The target is elongation factor 1-beta from Methanomicrobiales.

Target sequence: MGEVVVILKIMPESPDVDLEKLQADIRAKVSGIEDMKVEPIGFGLSAIKIAMITEDDEGAGDKIEGLFSQIPGIDRTEIESLNRLL

Starting nanobody, numbered sequentially along its chain: QVQLVESGGALVQPGGSLRLSCAASGFTSYPLVMRWYRQAPGKEREWVAGIIWSTGRTSYEDSVKGRFTISRDDARNTVYLQMNSLKPEDTAVYYCAALDLADVLDGYNEYYWGQGTQVTVSS

A model of the two together, with the target as the first chain:
């Protein structure tokens, strides 16, 4: 057992999504967030980049997908990296 | 710039104790994880212990469990390695390493390293 840092890229449904509200909703729903920032990706769109710590077990990706799918305004969640900390 | 400075290395007799410090500076917020490594002459660098800054969770290489304790000083971004019951095989240069949270969020997963501090366990 060990903890990992997961870097996530959250894609909003549209440019009309209120990114401040989305970030607040994420912080309210998701534990283990170390940092979060908005990253422009072009064409009036921005992604939300998140660093979070979670347990390194099978199905961590599925757990993350399920957690974020409950938050309105998200098109998709991409895991960019997952690295063991200890 | 992120800088790590180890201190506390010394010559000590078998069975003795020593406390190493690793002072970190230049982080925008805090290190995500800090680790101790060691390298004996002619050997590969090996991981010794680590601590996750935000949670305080620690982990140790099997050969040092029960003898070494890693800890942190939140206010100073400093990590310590308390080494007890030292053995000749603990002789090595000890390095601290840190992973910057801001770097990891930006996709850079490279550790910063200190210069090392020499620990010698000998009669």
């Amino acid at each position: 057992m060990g903890e990992v840092v997961v870097i996530l890229k959250i894609m909003p449904e549209s440019p009309d999504v209120d990114l401040e509200k989305l970030q607040a909703d994420i912080r309210a729903k998701v534990s283990g967030i170390e940092d979060m920032k908005v990253e422009p990706i072009g064409f009036g769109l921005s992604a939300i980049k998140i660093a979070m710590i979670t347990e390194d077990d099978e199905g961590a990706g599925d757990k993350i997908e399920g957690l974020f799918s409950q938050i309105p305004g998200i098109d998709r969640t991409e895991i960019e990296s997952l690295n063991r900390l200890l | 710039q992120v800088q790590l400075v180890e201190s506390g290395g010394a010559l000590v007799q078998p069975g003795g104790s020593l406390r190493l410090s690793c002072a970190a500076s230049g982080f925008t917020s805090y290190p995500l994880v800090m680790r101790w490594y060691r390298q004996a002459p002619g050997k590969e660098r090996e991981w010794v212990a680590g601590i996750i800054w935000s949670t305080g969770r620690t982990s140790y290489e099997d050969s040092v469990k029960g003898r070494f304790t890693i800890s942190r000083d939140d206010a100073r971004n400093t990590v310590y390695l308390q080494m007890n019951s030292l053995k000749p095989e603990d002789t090595a240069v000890y390095y601290c390493a840190a992973l910057d949270l801001a770097d990891v969020l930006d996709g850079y997963n490279e550790y910063y390293w200190g210069q090392g501090t020499q620990v010698t366990v000998s009669s």

Nothing here is measured in the lab: all structures and effects on binding are a model's predictions.

## Candidate 1: S54W and L101Y

The nanobody takes S54W in CDR2 and L101Y in CDR3, a pair computed to be strongly unfavorable. In the starting design, Ser54 hydrogen-bonds to the target's Glu34, while Leu101 rests against the target's Glu34 and Asp35. With aromatic rings at both positions, the nanobody can no longer be placed reliably. Crowding is a plausible cause, though either change could be responsible. The starting design remains the current lead.

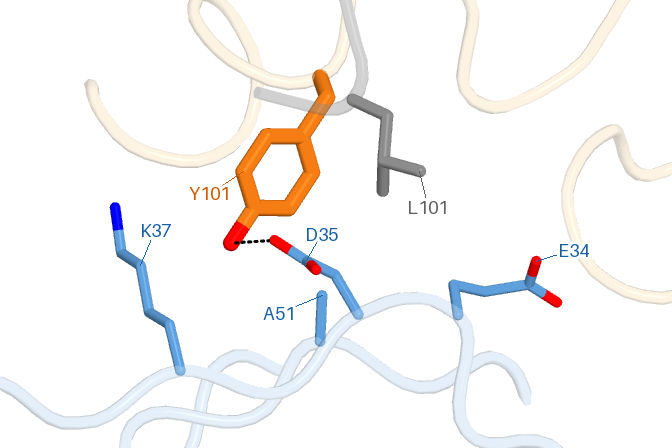
L101Y near target Glu34, Asp35, Lys37 and Ala51, with the old side chain in gray, the new one in orange and target residues in blue. Here and below, any dashes link polar atoms that lie close in one sampled model; the description keeps to bonds found in a majority of the models.

## Candidate 2: G50A and L101F

Combining G50A in CDR2 with L101F is also computed to be strongly unfavorable. The nanobody's Gly50 only grazes target Leu86 beforehand, and the new complex is too uncertain to show what either replacement touches. A ring at position 101 is again a suspect, but the alanine may contribute.

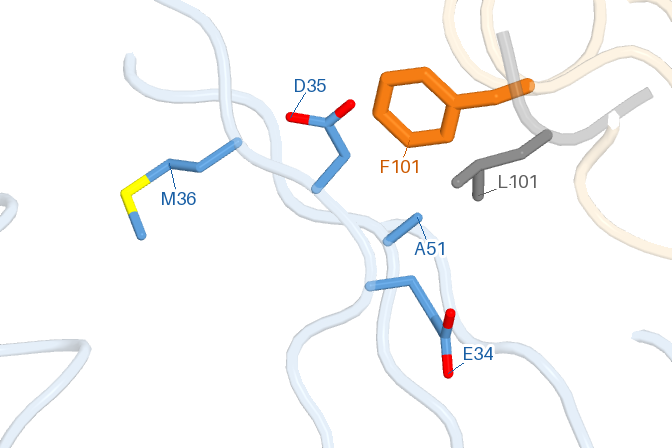
L101F with target Glu34, Asp35, Met36 and Ala51.

## Candidate 3: R35L and L101F

Here L101F comes with R35L in CDR1, and the computed effect is strongly unfavorable. The nanobody's Arg35 normally hydrogen-bonds to the backbone of target Leu85, which a leucine side chain cannot do. Once more, no dependable binding arrangement emerges. An aromatic residue at 101 is the common thread so far, although it has not been tried alone.

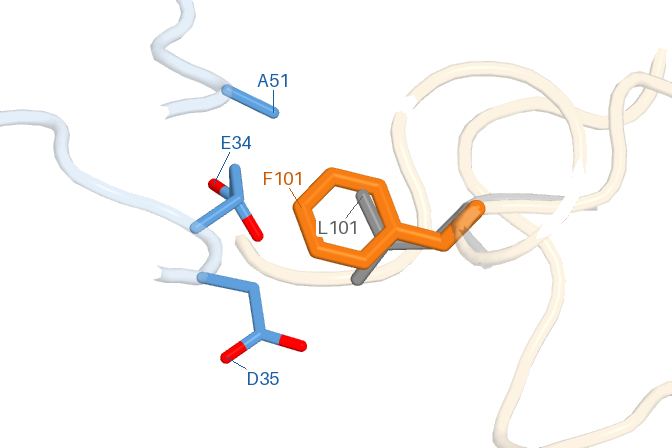
L101F beside target Glu34, Asp35 and Ala51.

## Candidate 4: Y30F and L101N

Y30F in CDR1, together with L101N, is computed to be unfavorable. Phenylalanine lacks tyrosine's hydroxyl, and the hydrogen bond from position 30 to target Glu34 gives way to a faint contact. The nanobody's Asn101 likewise only skims target Glu34 and Asp35, where leucine sits snugly. Both changes appear to loosen the fit around the same acidic patch.

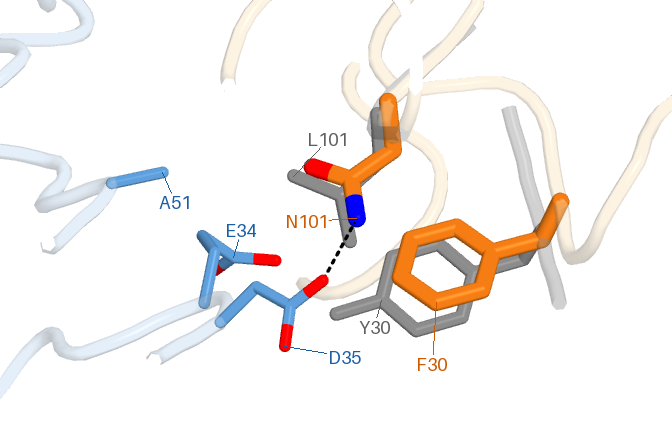
L101N and Y30F near target Glu34, Asp35 and Ala51.

## Candidate 5: I52V and S54N

Two CDR2 changes, I52V and S54N, are together computed to be unfavorable. The shorter Val52 keeps isoleucine's contacts with the target's terminal Leu85 and Leu86 but no longer reaches its Glu3. The nanobody's Asn54 retains a hydrogen bond to target Glu34 and also presses against it. These contacts do not reveal which change carries the cost.

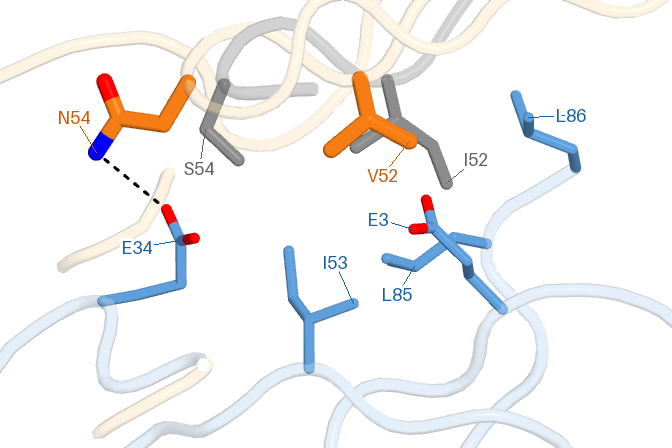
I52V and S54N with target Glu3, Glu34, Ile53, Leu85 and Leu86.

## Candidate 6: R35F and L105F

With R35F in CDR1 and L105F in CDR3, the result is computed to be about neutral. Phe35 trades arginine's hydrogen bond for packing against target Leu85. Leu105 lies across the target's Asp35, Lys37, Lys49, Ile50 and Ala51, with a backbone hydrogen bond to Lys49. Phe105 keeps most of that footprint but loses the bond and the Asp35 contact, and the nanobody's Leu101 also leaves Asp35. Ring packing may offset these losses. Neither change is kept.

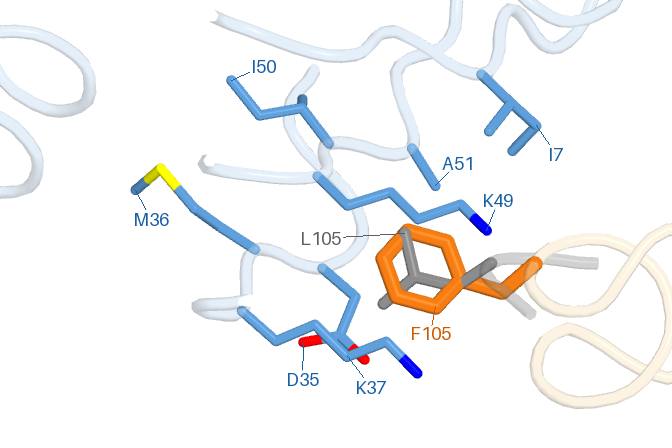
L105F among target Ile7, Asp35, Met36, Lys37, Lys49, Ile50 and Ala51.

## Candidate 7: M34V and I52V

I52V returns, now with M34V in CDR1, and the pair is computed to be favorable. Val52 again holds target Leu85 and Leu86 while releasing Glu3. The nanobody's position 34 has no lasting target contact as either methionine or valine. This position usually faces a nanobody's core, so it might influence how CDR1 sits. The contrast with candidate 5 suggests that the accompanying change matters, but the contacts do not explain the gain. Both valines enter the current lead.

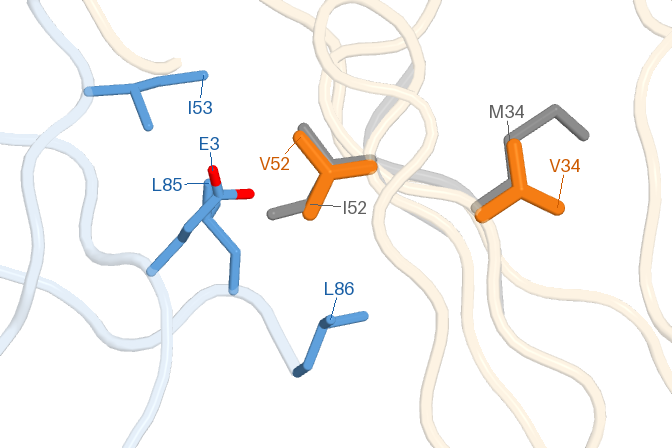
I52V and M34V, shown with target Glu3, Ile53, Leu85 and Leu86.

## Candidate 8: Y30R and D103E

Adding Y30R in CDR1 and D103E in CDR3 is computed to be favorable. Where Tyr30 offers target Glu34 a hydrogen bond, Arg30 forms a salt bridge with it and hydrogen-bonds to its backbone. A long, positive side chain suits this acidic spot. Position 103 makes no stable target contact before or after, so arginine is the likelier contributor, though the two are not separated. Elsewhere, the nanobody's Thr55 loses its packing against target Glu3. Both changes are carried forward.

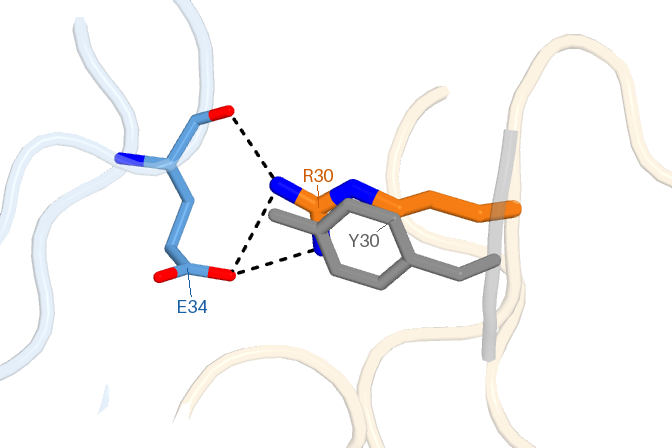
Y30R beside target Glu34.

## Candidate 9: D106G

On its own, D106G in CDR3 is computed to be unfavorable. Asp106 forms a salt bridge with target Lys37, although it also lies near the like charge of target Glu39. Glycine gives up both interactions. The attraction apparently outweighs the repulsion, and a more flexible loop may add to the cost.

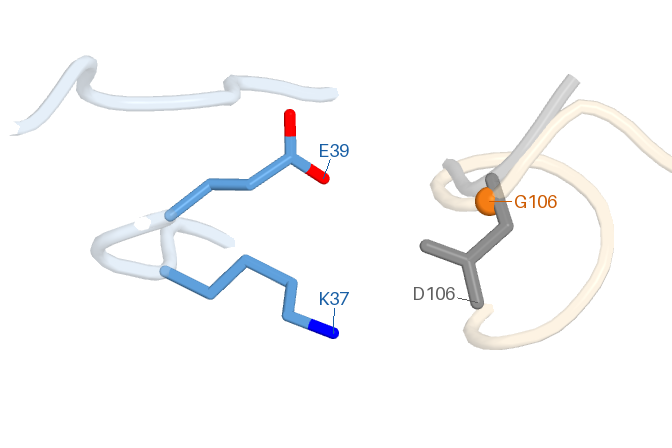
D106G with target Lys37 and Glu39.

## Candidate 10: L99Q

The single CDR3 change L99Q is computed to be favorable. Neither leucine nor glutamine here touches the target consistently, but the nanobody's Thr55 regains its packing against target Glu3. An indirect effect on loop shape or seating is possible, since no direct contact accounts for the result. Gln99 joins the current lead.

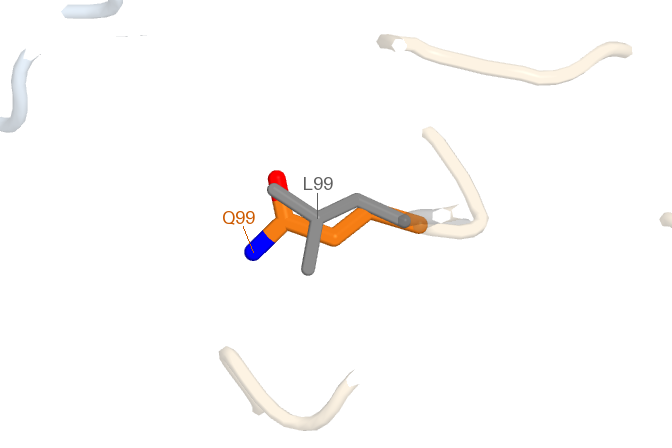
L99Q, with no target residue near enough to be drawn.

## Candidate 11: R30Y and V52I

R30Y and V52I restore two starting residues, a move computed to be unfavorable. Tyr30 hydrogen-bonds to target Glu34 but cannot supply the salt bridge. Ile52 reaches target Glu3 again, while the nanobody's Thr55 loses both its hydrogen bond and its packing there. The missing charge pair, the rearrangement at Glu3, or both could explain the decline.

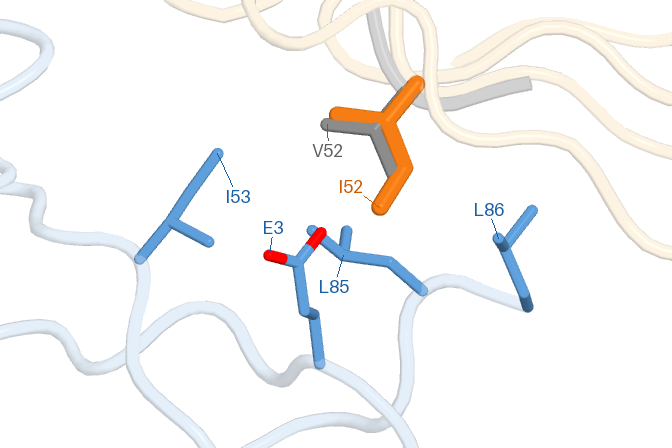
V52I near target Glu3, Ile53, Leu85 and Leu86.

## Candidate 12: G50Y

For G50Y in CDR2, the computed effect is unfavorable. Glycine hardly reaches target Leu86, whereas tyrosine hydrogen-bonds to target Glu3 and leans on Leu85. Other contacts appear too, including one between the nanobody's Trp47 and target Leu86. However, the nanobody's Val52 loses both terminal leucines, and its Leu32 moves from target Leu85 to Glu34. The ring seems to displace packing worth more than what it adds.

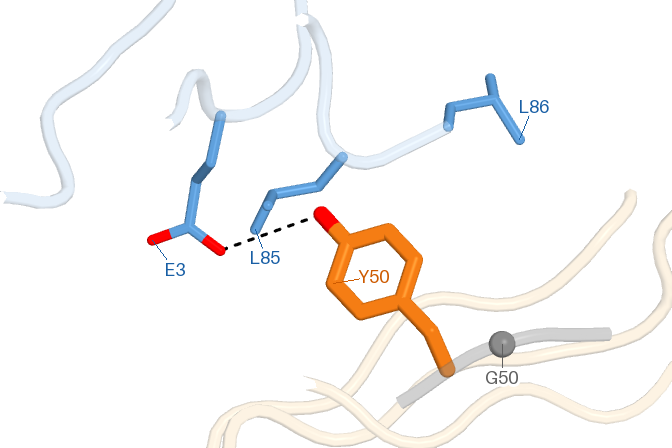
G50Y with target Glu3, Leu85 and Leu86.

## Candidate 13: V33I and R57Y

Pairing V33I in CDR1 with R57Y in CDR2 is computed to be unfavorable. Ile33 keeps valine's contact with target Leu85 and extends to Leu86. Tyr57 lies against the target's Gly2, Glu3 and Leu86, but forfeits arginine's salt bridges to Glu3 and Glu55. Losing a positive charge at this acidic site is the likelier cause, though Ile33 cannot be cleared.

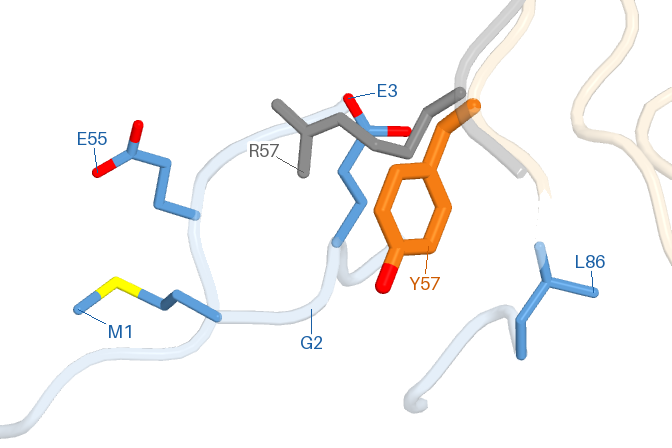
R57Y among target Met1, Gly2, Glu3, Glu55 and Leu86.

## Candidate 14: L105W and D106R

The neighboring CDR3 changes L105W and D106R are computed to be strongly unfavorable. Trp105 covers leucine's patch, reaches target Ile7 and hydrogen-bonds to target Asp35, but the backbone bond to Lys49 is gone. Arg106 loses aspartate's salt bridge to target Lys37, whose charge it now shares, and finds no lasting partner.

The nanobody also shifts. Its Leu32 and Arg35 gain contacts, but Leu32 leaves target Leu85 and Val52 leaves both terminal leucines. Added bulk and reversed charge may each help to unseat it.

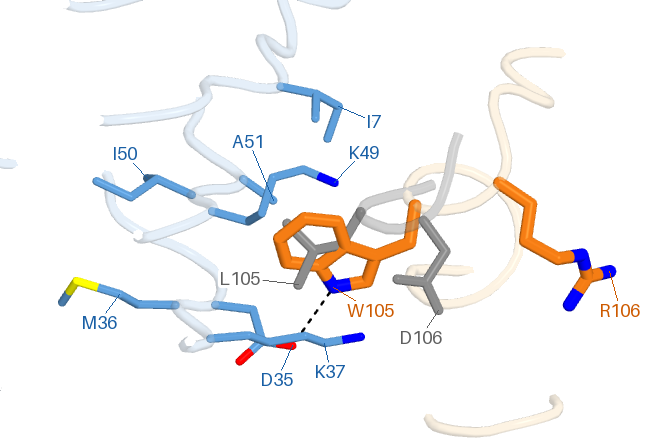
L105W and D106R with target Ile7, Asp35, Met36, Lys37, Lys49, Ile50 and Ala51.

## Candidate 15: G50E

G50E places an acid in CDR2 and is computed to be unfavorable. Glu50 replaces glycine's glancing contact with packing against target Leu86 and a hydrogen bond to its backbone. The nanobody's Arg35 and Trp47 also settle against Leu86. Meanwhile, target Leu85 loses its packing with the nanobody's Leu32 and Val33, along with the hydrogen bond from Arg35. As with tyrosine, filling this space seems to disturb the surrounding fit.

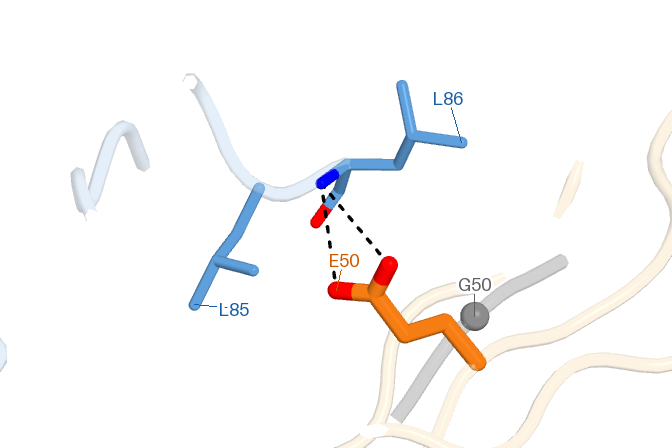
G50E beside target Leu85 and Leu86.

## Candidate 16: V52I and D106G

When V52I accompanies D106G, the outcome is computed to be unfavorable. Gly106 drops the salt bridge to target Lys37. Ile52 again touches target Glu3 as the nanobody's Thr55 lets go of it, hinting that the two compete. D106G is already unfavorable alone in candidate 9, so isoleucine's share is uncertain.

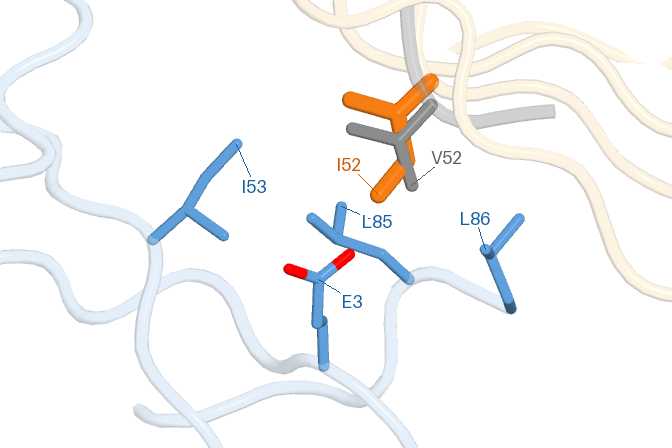
V52I with target Glu3, Ile53, Leu85 and Leu86.

## Candidate 17: I51R and V104I

Together, I51R in CDR2 and V104I in CDR3 are computed to be unfavorable. Position 51 still only brushes target Leu86, Ile104 sits on target Val5 and Ile7 as valine does, and the nanobody's Thr55 gains contact with target Ile53. None of this explains the decline. One possibility is that arginine fits poorly at a position that usually faces into the nanobody's fold.

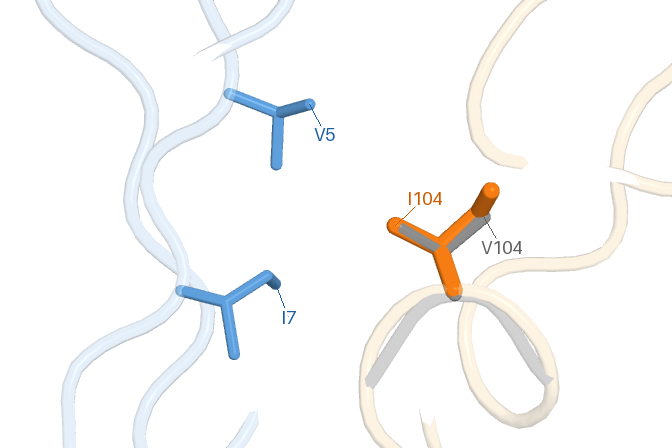
V104I against target Val5 and Ile7.

## What the predictions favor

The best design is candidate 10, carrying Y30R, M34V, I52V, L99Q and D103E. It is computed to be far more favorable than the start, and its interface is predicted with confidence.

Final sequence: QVQLVESGGALVQPGGSLRLSCAASGFTSRPLVVRWYRQAPGKEREWVAGIVWSTGRTSYEDSVKGRFTISRDDARNTVYLQMNSLKPEDTAVYYCAAQDLAEVLDGYNEYYWGQGTQVTVSS

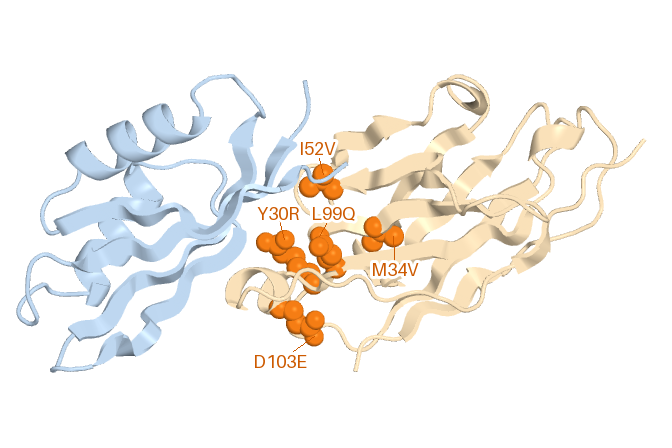
The final complex, with the target in pale blue, the nanobody in pale orange and side chains that differ from the start as orange spheres.

The predictions favor a binder that complements the charges on the target's strands. Arg30 pairs with target Glu34, Arg57 with target Glu3 and Glu55, and Asp106 with target Lys37, the last supported by a change made alone. The small hydroxyl side chains of Ser54 and Thr55 add hydrogen bonds to target Glu34 and Glu3, respectively.

They also favor modest aliphatic side chains for packing. The binder's Leu32, Val33 and Val52 gather around the target's terminal leucines, helped by Arg35 and Ser59. In CDR3, Leu101 lies against target Glu34 and Asp35, Val104 covers target Val5 and Ile7, and Leu105 spans the strands bearing target Lys37 and Lys49. Residues without a lasting target contact can matter too, as Gln99 shows.

The predictions discourage replacing the binder's Gly50 or removing the acid at 106. With less certainty, because the changes come in pairs, they also discourage aromatics at 101, tryptophan at 54 or 105, and the loss of arginine at 30 or 57. Against this target, extra contacts are not predicted to pay when they cost a salt bridge or pull Leu32 away from the target's Leu85.